# Shaping a minibinder against a bacterial plasmid stabilization protein

The target, a bacterial plasmid stabilization system protein: MYKLDISKKAFDFIKNLQAKQFKQVQIAILELLKNPTPHDSKALVNYPNLFRKDIGEYRVVYRYDTEVVYIMLVDKRNDDEIYKQLKRLS

The starting binder, 64 residues long: QKAADKEAQVIVFEYIAGGGTKKKKKYFSKKEIEELVDAASTDEEKYDELADRLYNKIKADFNQ

Computed backbone of the complex, before any changes:
Amino acid sequence: MYKLDISKKAFDFIKNLQAKQFKQVQIAILELLKNPTPHDSKALVNYPNLFRKDIGEYRVVYRYDTEVVYIMLVDKRNDDEIYKQLKRLS
Amino acid sequence: QKAADKEAQVIVFEYIAGGGTKKKKKYFSKKEIEELVDAASTDEEKYDELADRLYNKIKADFNQ
């Protein structure tokens, strides 16, 4: 099982979610500690070491090594700053 | 009431995460974290119970 590292920006975002959405996102992040490569995760274009997992309305961007999953950003899909940045790089 | 449950889960999640703070005290054993993670996908009631138990272990240090 992997250890968890979460960025301050990502943690601040999820703790501001309502209780139901916080729990959904938290559970999805914890599941990555068992398997950081679930079937619904995708590598980012132009950032092959970064992965994206969608949980309901939310998107988690993360990386991992042999011991740790690093949660780098969590954002709402409709207002996705990361998606806009990926679109500009494509 | 749901805000209280969320607050407990936020604190537990922060202590599971290794970012920003290293803890000398062992609040959570490896087994306890594994049980929580296993429950996350299979048994919502058990997940809630485990999260509350883990929060209670931290609570004395937070004085909250």
């Amino acid at each position: 099982m992997y250890k968890l590292d979460i960025s301050k920006k990502a943690f601040d975002f999820i703790k501001n979610l309502q209780a139901k959405q916080f729990k959904q996102v938290q559970i999805a992040i914890l599941e990555l500690l068992k398997n950081p490569t679930p079937h619904d995760s995708k590598a980012l274009v132009n950032y092959p070491n970064l992965f994206r997992k969608d949980i309901g309305e939310y998107r988690v961007v993360y990386r991992y090594d042999t011991e740790v999953v690093y949660i780098m950003l969590v954002d709402k899909r409709n207002d996705d700053e990361i998606y806009k940045q990926l679109k500009r790089l494509s | 009431q749901k805000a209280a449950d969320k607050e407990a889960q936020v604190i537990v999640f922060e202590y599971i995460a290794g970012g920003g703070t290293k803890k000398k005290k062992k609040y959570f054993s490896k087994k306890e974290i594994e049980e929580l993670v296993d429950a996350a996908s299979t048994d919502e009631e058990k997940y809630d119970e485990l999260a509350d138990r883990l929060y209670n272990k931290i609570k004395a240090d937070f004085n909250q």

The site combines the target's hydrophobic L4, I6, F11, F22 and L30 with polar residues such as K15, K23, Q26 and K34. The binder meets it with three helices and a loop. Every structure and outcome here is a computational estimate, with nothing measured. Each substitution is in the binder, and each variant is compared with the parent sequence, the best design so far.

## The first helix and its loop

Does V10->E + G20->L strengthen the binder's hold on the target? Yes, predicted binding improves, and both substitutions enter the parent sequence. Where glycine made no lasting contact, L20 lies against target I6, K8 and F11, plausibly burying hydrophobic surface. Binder E10 gives up valine's contact with target F11 but stays beside F22 and K15, whose charge may suit it. Binder Q9 also gains a backbone hydrogen bond with target Q26.

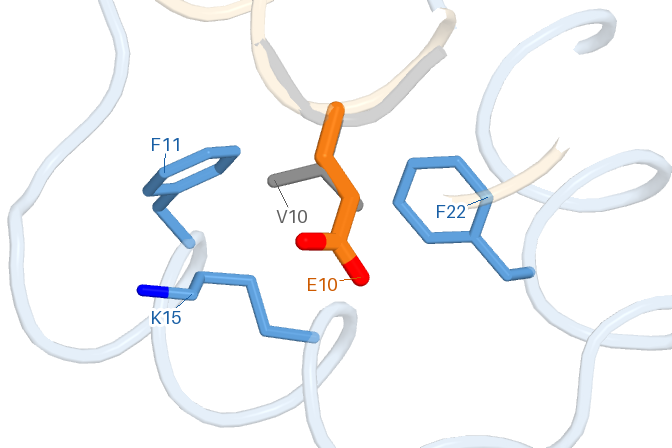
V10->E beside target F11, K15 and F22, with the old side chain gray, the new one orange and target residues blue. Only one of the repeated predictions is pictured each time, with dashes for its possible hydrogen bonds; the text counts only contacts that most of the models share.

Is E10->V + L20->P a gain, a loss or neutral for binding? A large predicted loss, with no reliable bound structure. Valine already served at position 10 in the starting binder, so proline is the likelier cause: it constrains the loop and lacks leucine's reach toward target I6, K8 and F11.

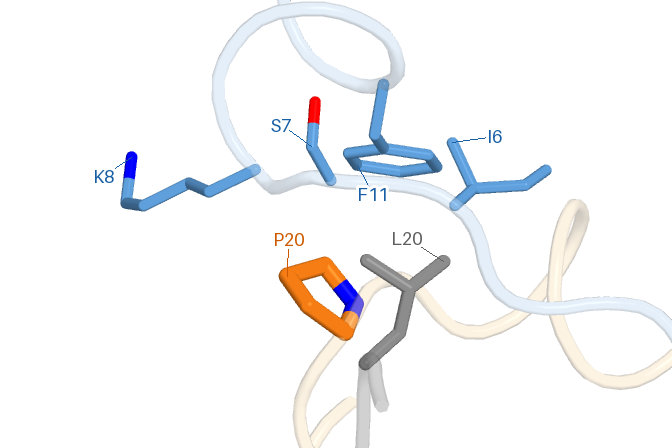
L20->P beside target I6, S7, K8 and F11.

Should E10->V + D48->E go into affinity maturation? No, it is predicted to undermine binding. Binder E48 keeps the salt bridge to target K23, and V10 regains target F11, but binder Q9 loses its backbone hydrogen bond with target Q26. That bond again comes and goes with E10, suggesting that glutamate helps seat the helix.

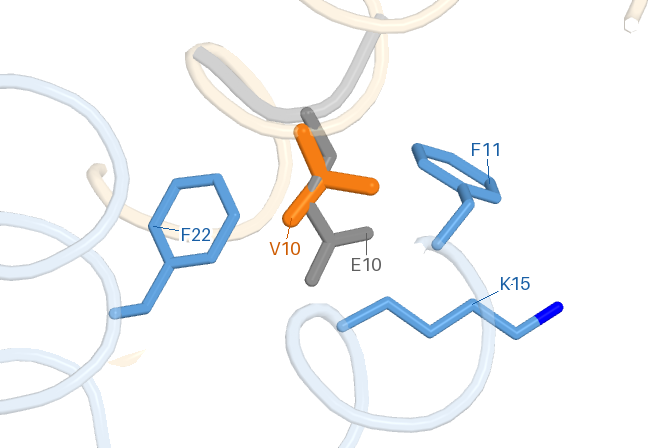
E10->V beside target F11, K15 and F22.

Would G18->V + G19->Y + D38->E make a stronger or weaker binder? Much weaker, by prediction. Binder E38 preserves the salt bridge to target K34, but neither new loop residue settles on the target. The backbone hydrogen bond from binder G18 to target L4 disappears, and binder L20 leaves target I6, K8 and F11 for K3. Replacing flexible glycines seems to rearrange the loop, and new hydrogen bonds from binder T21 and S41 do not compensate.

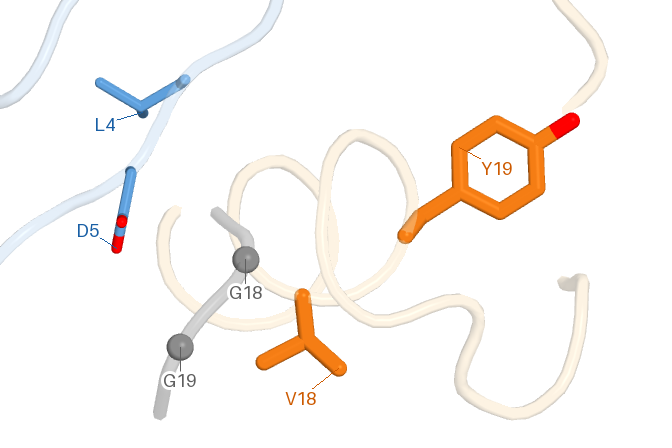
G18->V + G19->Y near target L4 and D5.

## The edges and center of the site

Does K6->R + E34->K tighten the interaction? No, modelled binding gets weaker. Binder R6 still hydrogen-bonds to the backbone of target K15 and L17 but loses A19, while binder K34 only grazes target M1. Binder Q9 and I16 gain contacts, yet the loop loses its backbone bond to target L4 and its contacts with I6 and K8.

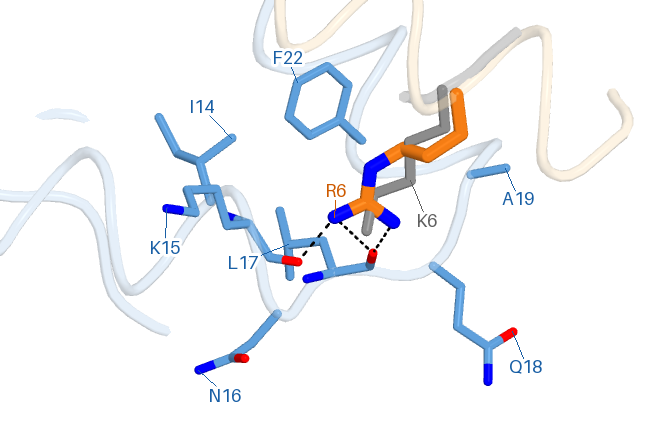
K6->R beside target K15, L17, A19 and F22.

Does E10->D + F13->M + E34->I count as a gain, a loss or neutral? A large loss in the prediction, which finds no convincing complex. Binder F13 had filled the hydrophobic center around target L4, I6, F11, I29 and L30. Flexible methionine may fill it less well, and aspartate is shorter than glutamate and less suited to a helix. The effect of isoleucine near target M1 cannot be separated from these.

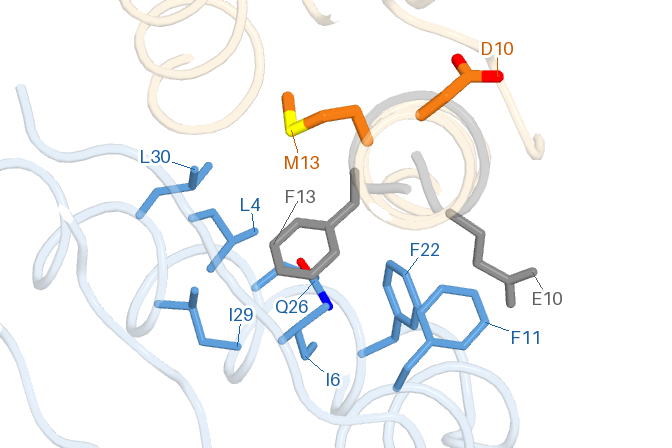
F13->M + E10->D among target L4, I6, F11, F22 and L30.

Does Q9->L + F13->L + F62->E belong in the next round? Yes, it is predicted to boost binding, and the variant becomes the parent sequence. Binder L9 keeps the backbone bond with target Q26 and adds contact with F22 and K23, whose ring and long carbon chain suit leucine. Binder L13 covers less than phenylalanine, retaining target I6, F11 and Q26, but binder I16 now reaches target L4 and L30, and A17 reaches I6.

This repacking appears to outweigh the loss of binder G18's backbone bond and of L20's contacts with target I6 and K8. Position 62 stays clear of the target.

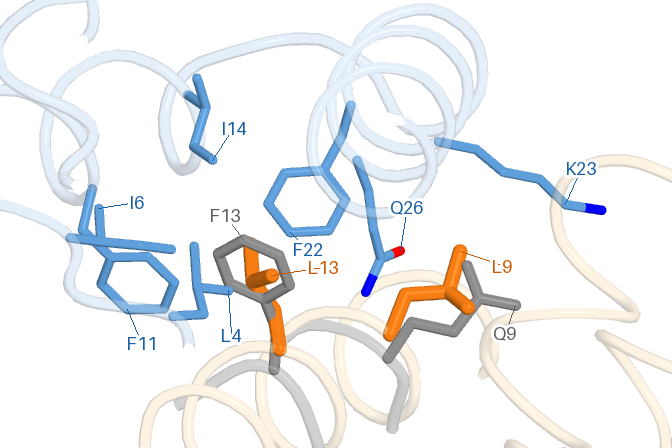
F13->L + Q9->L among target I6, F11, F22, K23 and Q26.

With L9->V + E10->Y + A17->Y, is the binder stronger or weaker? Far weaker in the model, with no dependable placement on the target. Valine may fall short of target F22 and K23, tyrosine removes the negative charge beside target K15, and a ring may crowd alanine's place against target L4 and I6.

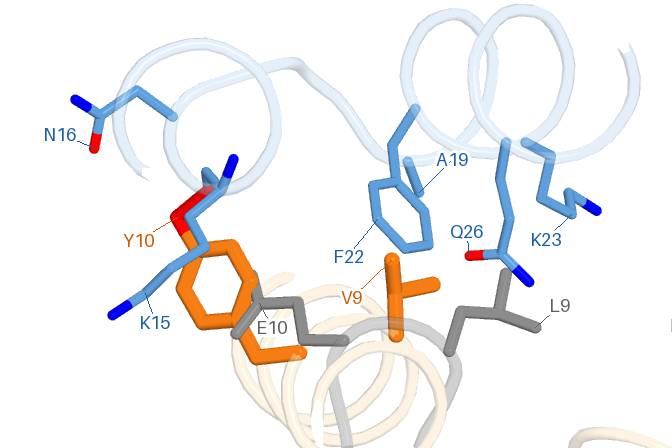
E10->Y + L9->V near target K15, F22, K23 and Q26.

## Packing around the target's hydrophobic patch

Does I16->L + G18->P + D52->N improve the binder's grip? Yes, predicted binding strengthens, and all three substitutions carry forward. Binder L16 keeps target L30 but releases L4, which P18 only brushes, and position 52 makes no steady contact. Binder L20, however, now rests on target I6 and F11. Proline may hold the loop in a useful shape, at a position whose backbone bond to the target is already gone.

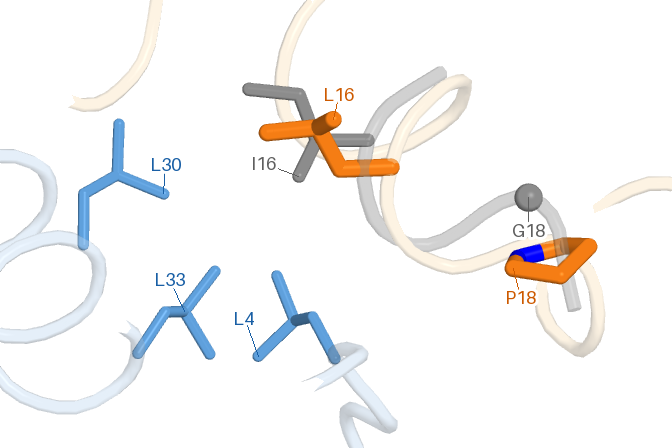
I16->L + G18->P near target L4, L30 and L33.

Is L9->A + E14->M + L16->F a gain, a loss or neutral? A large computed loss, and the binder finds no clear position. Alanine probably gives up leucine's packing on target F22 and K23, while phenylalanine may be too bulky against target L30. Methionine could suit target F11, but any benefit is hidden.

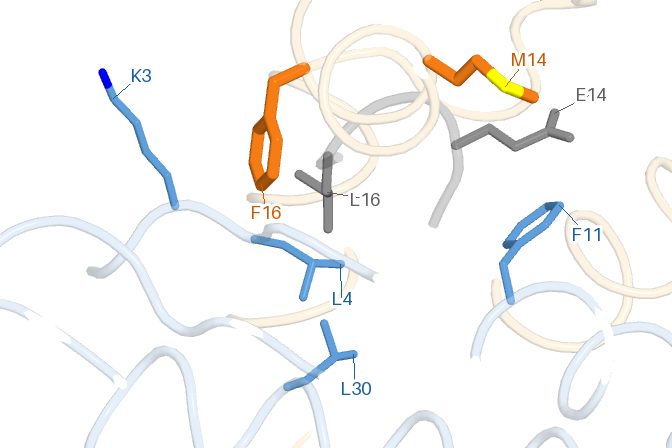
L16->F + E14->M near target L4, F11 and L30.

Should E10->M + L13->M + A17->W be kept for maturation? No, it lowers predicted binding. Binder M10 and W17 both gain target F11, but M13 shifts from target I6 and F11 to Q26 and I29. W17 also loses target L4, and binder L20 loses I6. The larger side chains seem to displace existing packing more than they add to it.

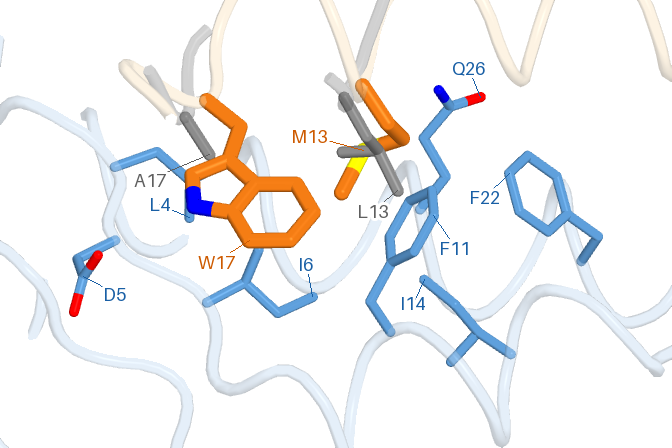
L13->M + A17->W among target L4, I6, F11 and Q26.

Would you call K6->F + L13->Y + D48->S stronger or weaker? Much weaker, as predicted, with no trustworthy binding arrangement. Phenylalanine cannot make lysine's hydrogen bonds to the backbone of target K15 and L17, and serine cannot form a salt bridge with target K23. Tyrosine may also bury a hydroxyl near target I6 and F11.

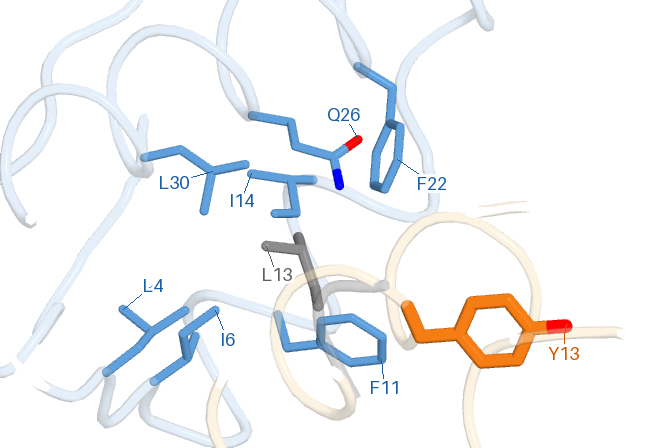
L13->Y, laid onto the parent's pose, near target I6, F11 and Q26.

Does L9->G + L20->F + E44->D strengthen the hold? No, predicted binding falls sharply. Binder F20 spreads over target I6, S7, K8 and F11, but binder L13 and A17 lose I6. G9 keeps the backbone bond with target Q26 while losing F22 and K23, and glycine may loosen the helix. The shorter binder D44 loses its salt bridge to target K23.

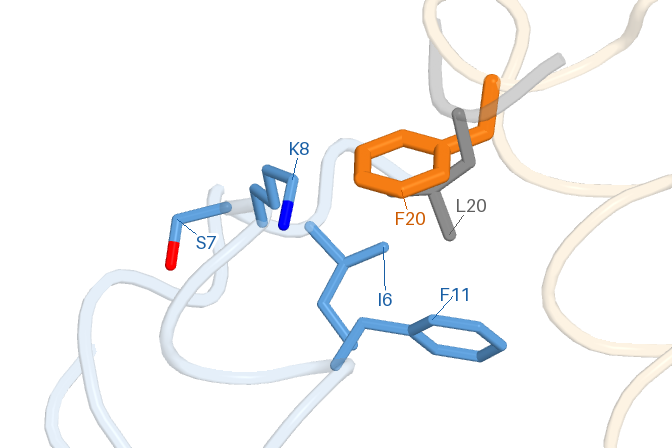
L20->F beside target I6, S7, K8 and F11.

## Where the helices meet the target

How does L16->V + S41->I + Y47->W rate: gain, loss or neutral? A large predicted loss, leaving the complex ill-defined. Binder Y47 had hydrogen-bonded to target Q26 while lying against K23 and L30, and tryptophan is bulkier and lacks its hydroxyl. Valine shortens the reach to target L30, and isoleucine puts a nonpolar group by target E31.

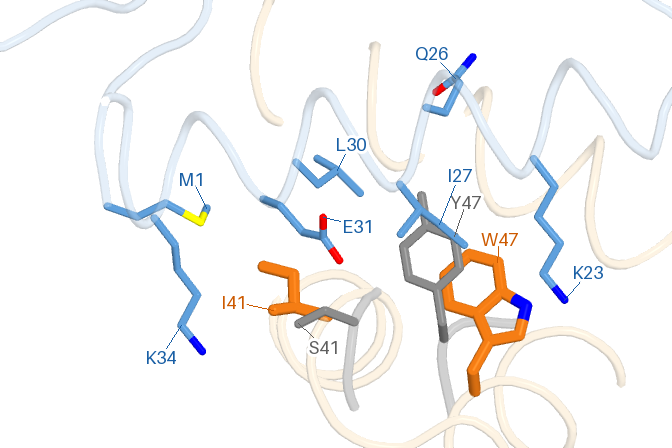
S41->I + Y47->W near target K23, Q26, L30 and E31.

Is L13->Q + E34->N worth taking into maturation? No, it is expected to weaken binding severely, and no credible bound structure emerges. Binder E34 had touched only target M1, at the edge. The likelier problem is a polar glutamine against target I6 and F11, where its amide would have few partners.

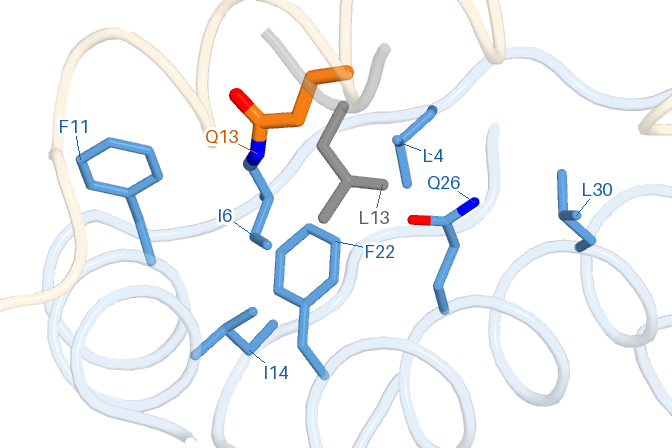
L13->Q among target L4, I6, F11 and L30.

Does E14->F + S41->F give a stronger or weaker binder? Weaker, according to the model. Binder F14 touches target F11 just as glutamate did, and F41 adds target K34 to serine's contact with E31. Binder L20 loses target I6, but the contacts do not fully explain the decline.

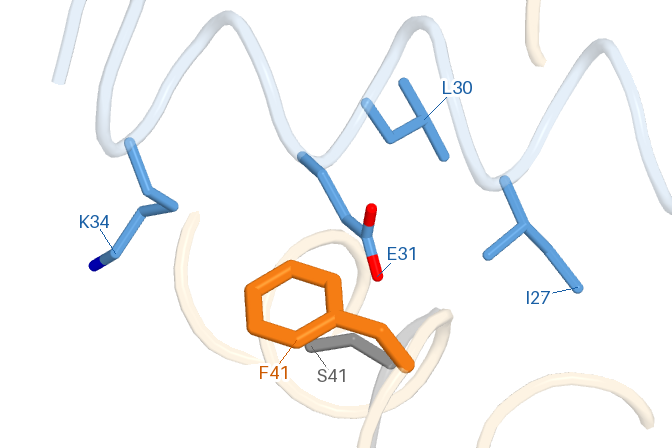
S41->F beside target I27, L30, E31 and K34.

Does L9->E + E10->A + E34->R help the binder hold on? No, predicted binding drops steeply, and the binder's placement becomes uncertain. Moving the negative charge from position 10 to 9 takes it from beside target K15 and replaces the leucine against target F22, which nearby K23 may not offset. Arginine also reverses the charge facing target M1.

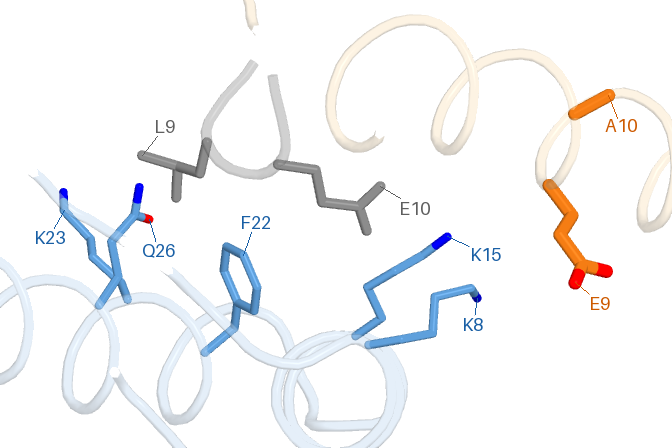
L9->E + E10->A, laid onto the parent's pose, near target K15, F22 and K23.

Is E10->Y + A17->H + V37->I a gain, a loss or neutral? A large modelled loss, without a well-defined complex. Binder V37 had nestled among target M1, L30, L33 and K34, where even an extra methyl group might crowd. The variant also repeats a pairing that fared poorly before: tyrosine by target K15 and a ring by target L4 and I6.

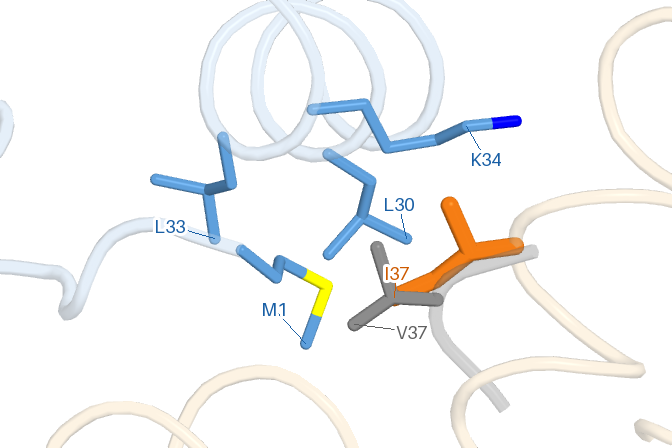
V37->I among target M1, L30, L33 and K34.

## What this target wants

The best design carries Q9->L + V10->E + F13->L + I16->L + G18->P + G20->L + D52->N + F62->E. Its predicted binding is far better than the starting binder's, and its interface is modelled with confidence.

Its sequence: QKAADKEALEIVLEYLAPGLTKKKKKYFSKKEIEELVDAASTDEEKYDELANRLYNKIKADENQ

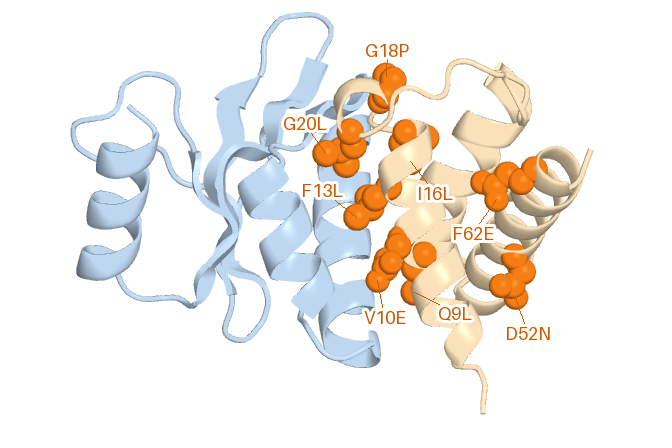
The final complex, with the target pale blue, the binder pale orange and side chains that differ from the start as orange spheres.

Every variant combines substitutions, so single-position preferences are inferences. The predictions favor moderate hydrophobic side chains at the center: binder L9 against target F22 and K23, L13 and L20 against I6 and F11, and L16 and V37 against L30. Small binder A17 fits beside target L4 and I6, and P18 may shape the loop.

Around that center, they favor keeping polar partners: binder K6 for the backbone of target K15 and L17, E10 beside K15, Y47 for Q26, D38 for K34, and E44 and D48 for K23. They disfavor shrinking binder L9, making position 13 polar, putting rings at 10 or 17, placing proline at 20, and shortening E44.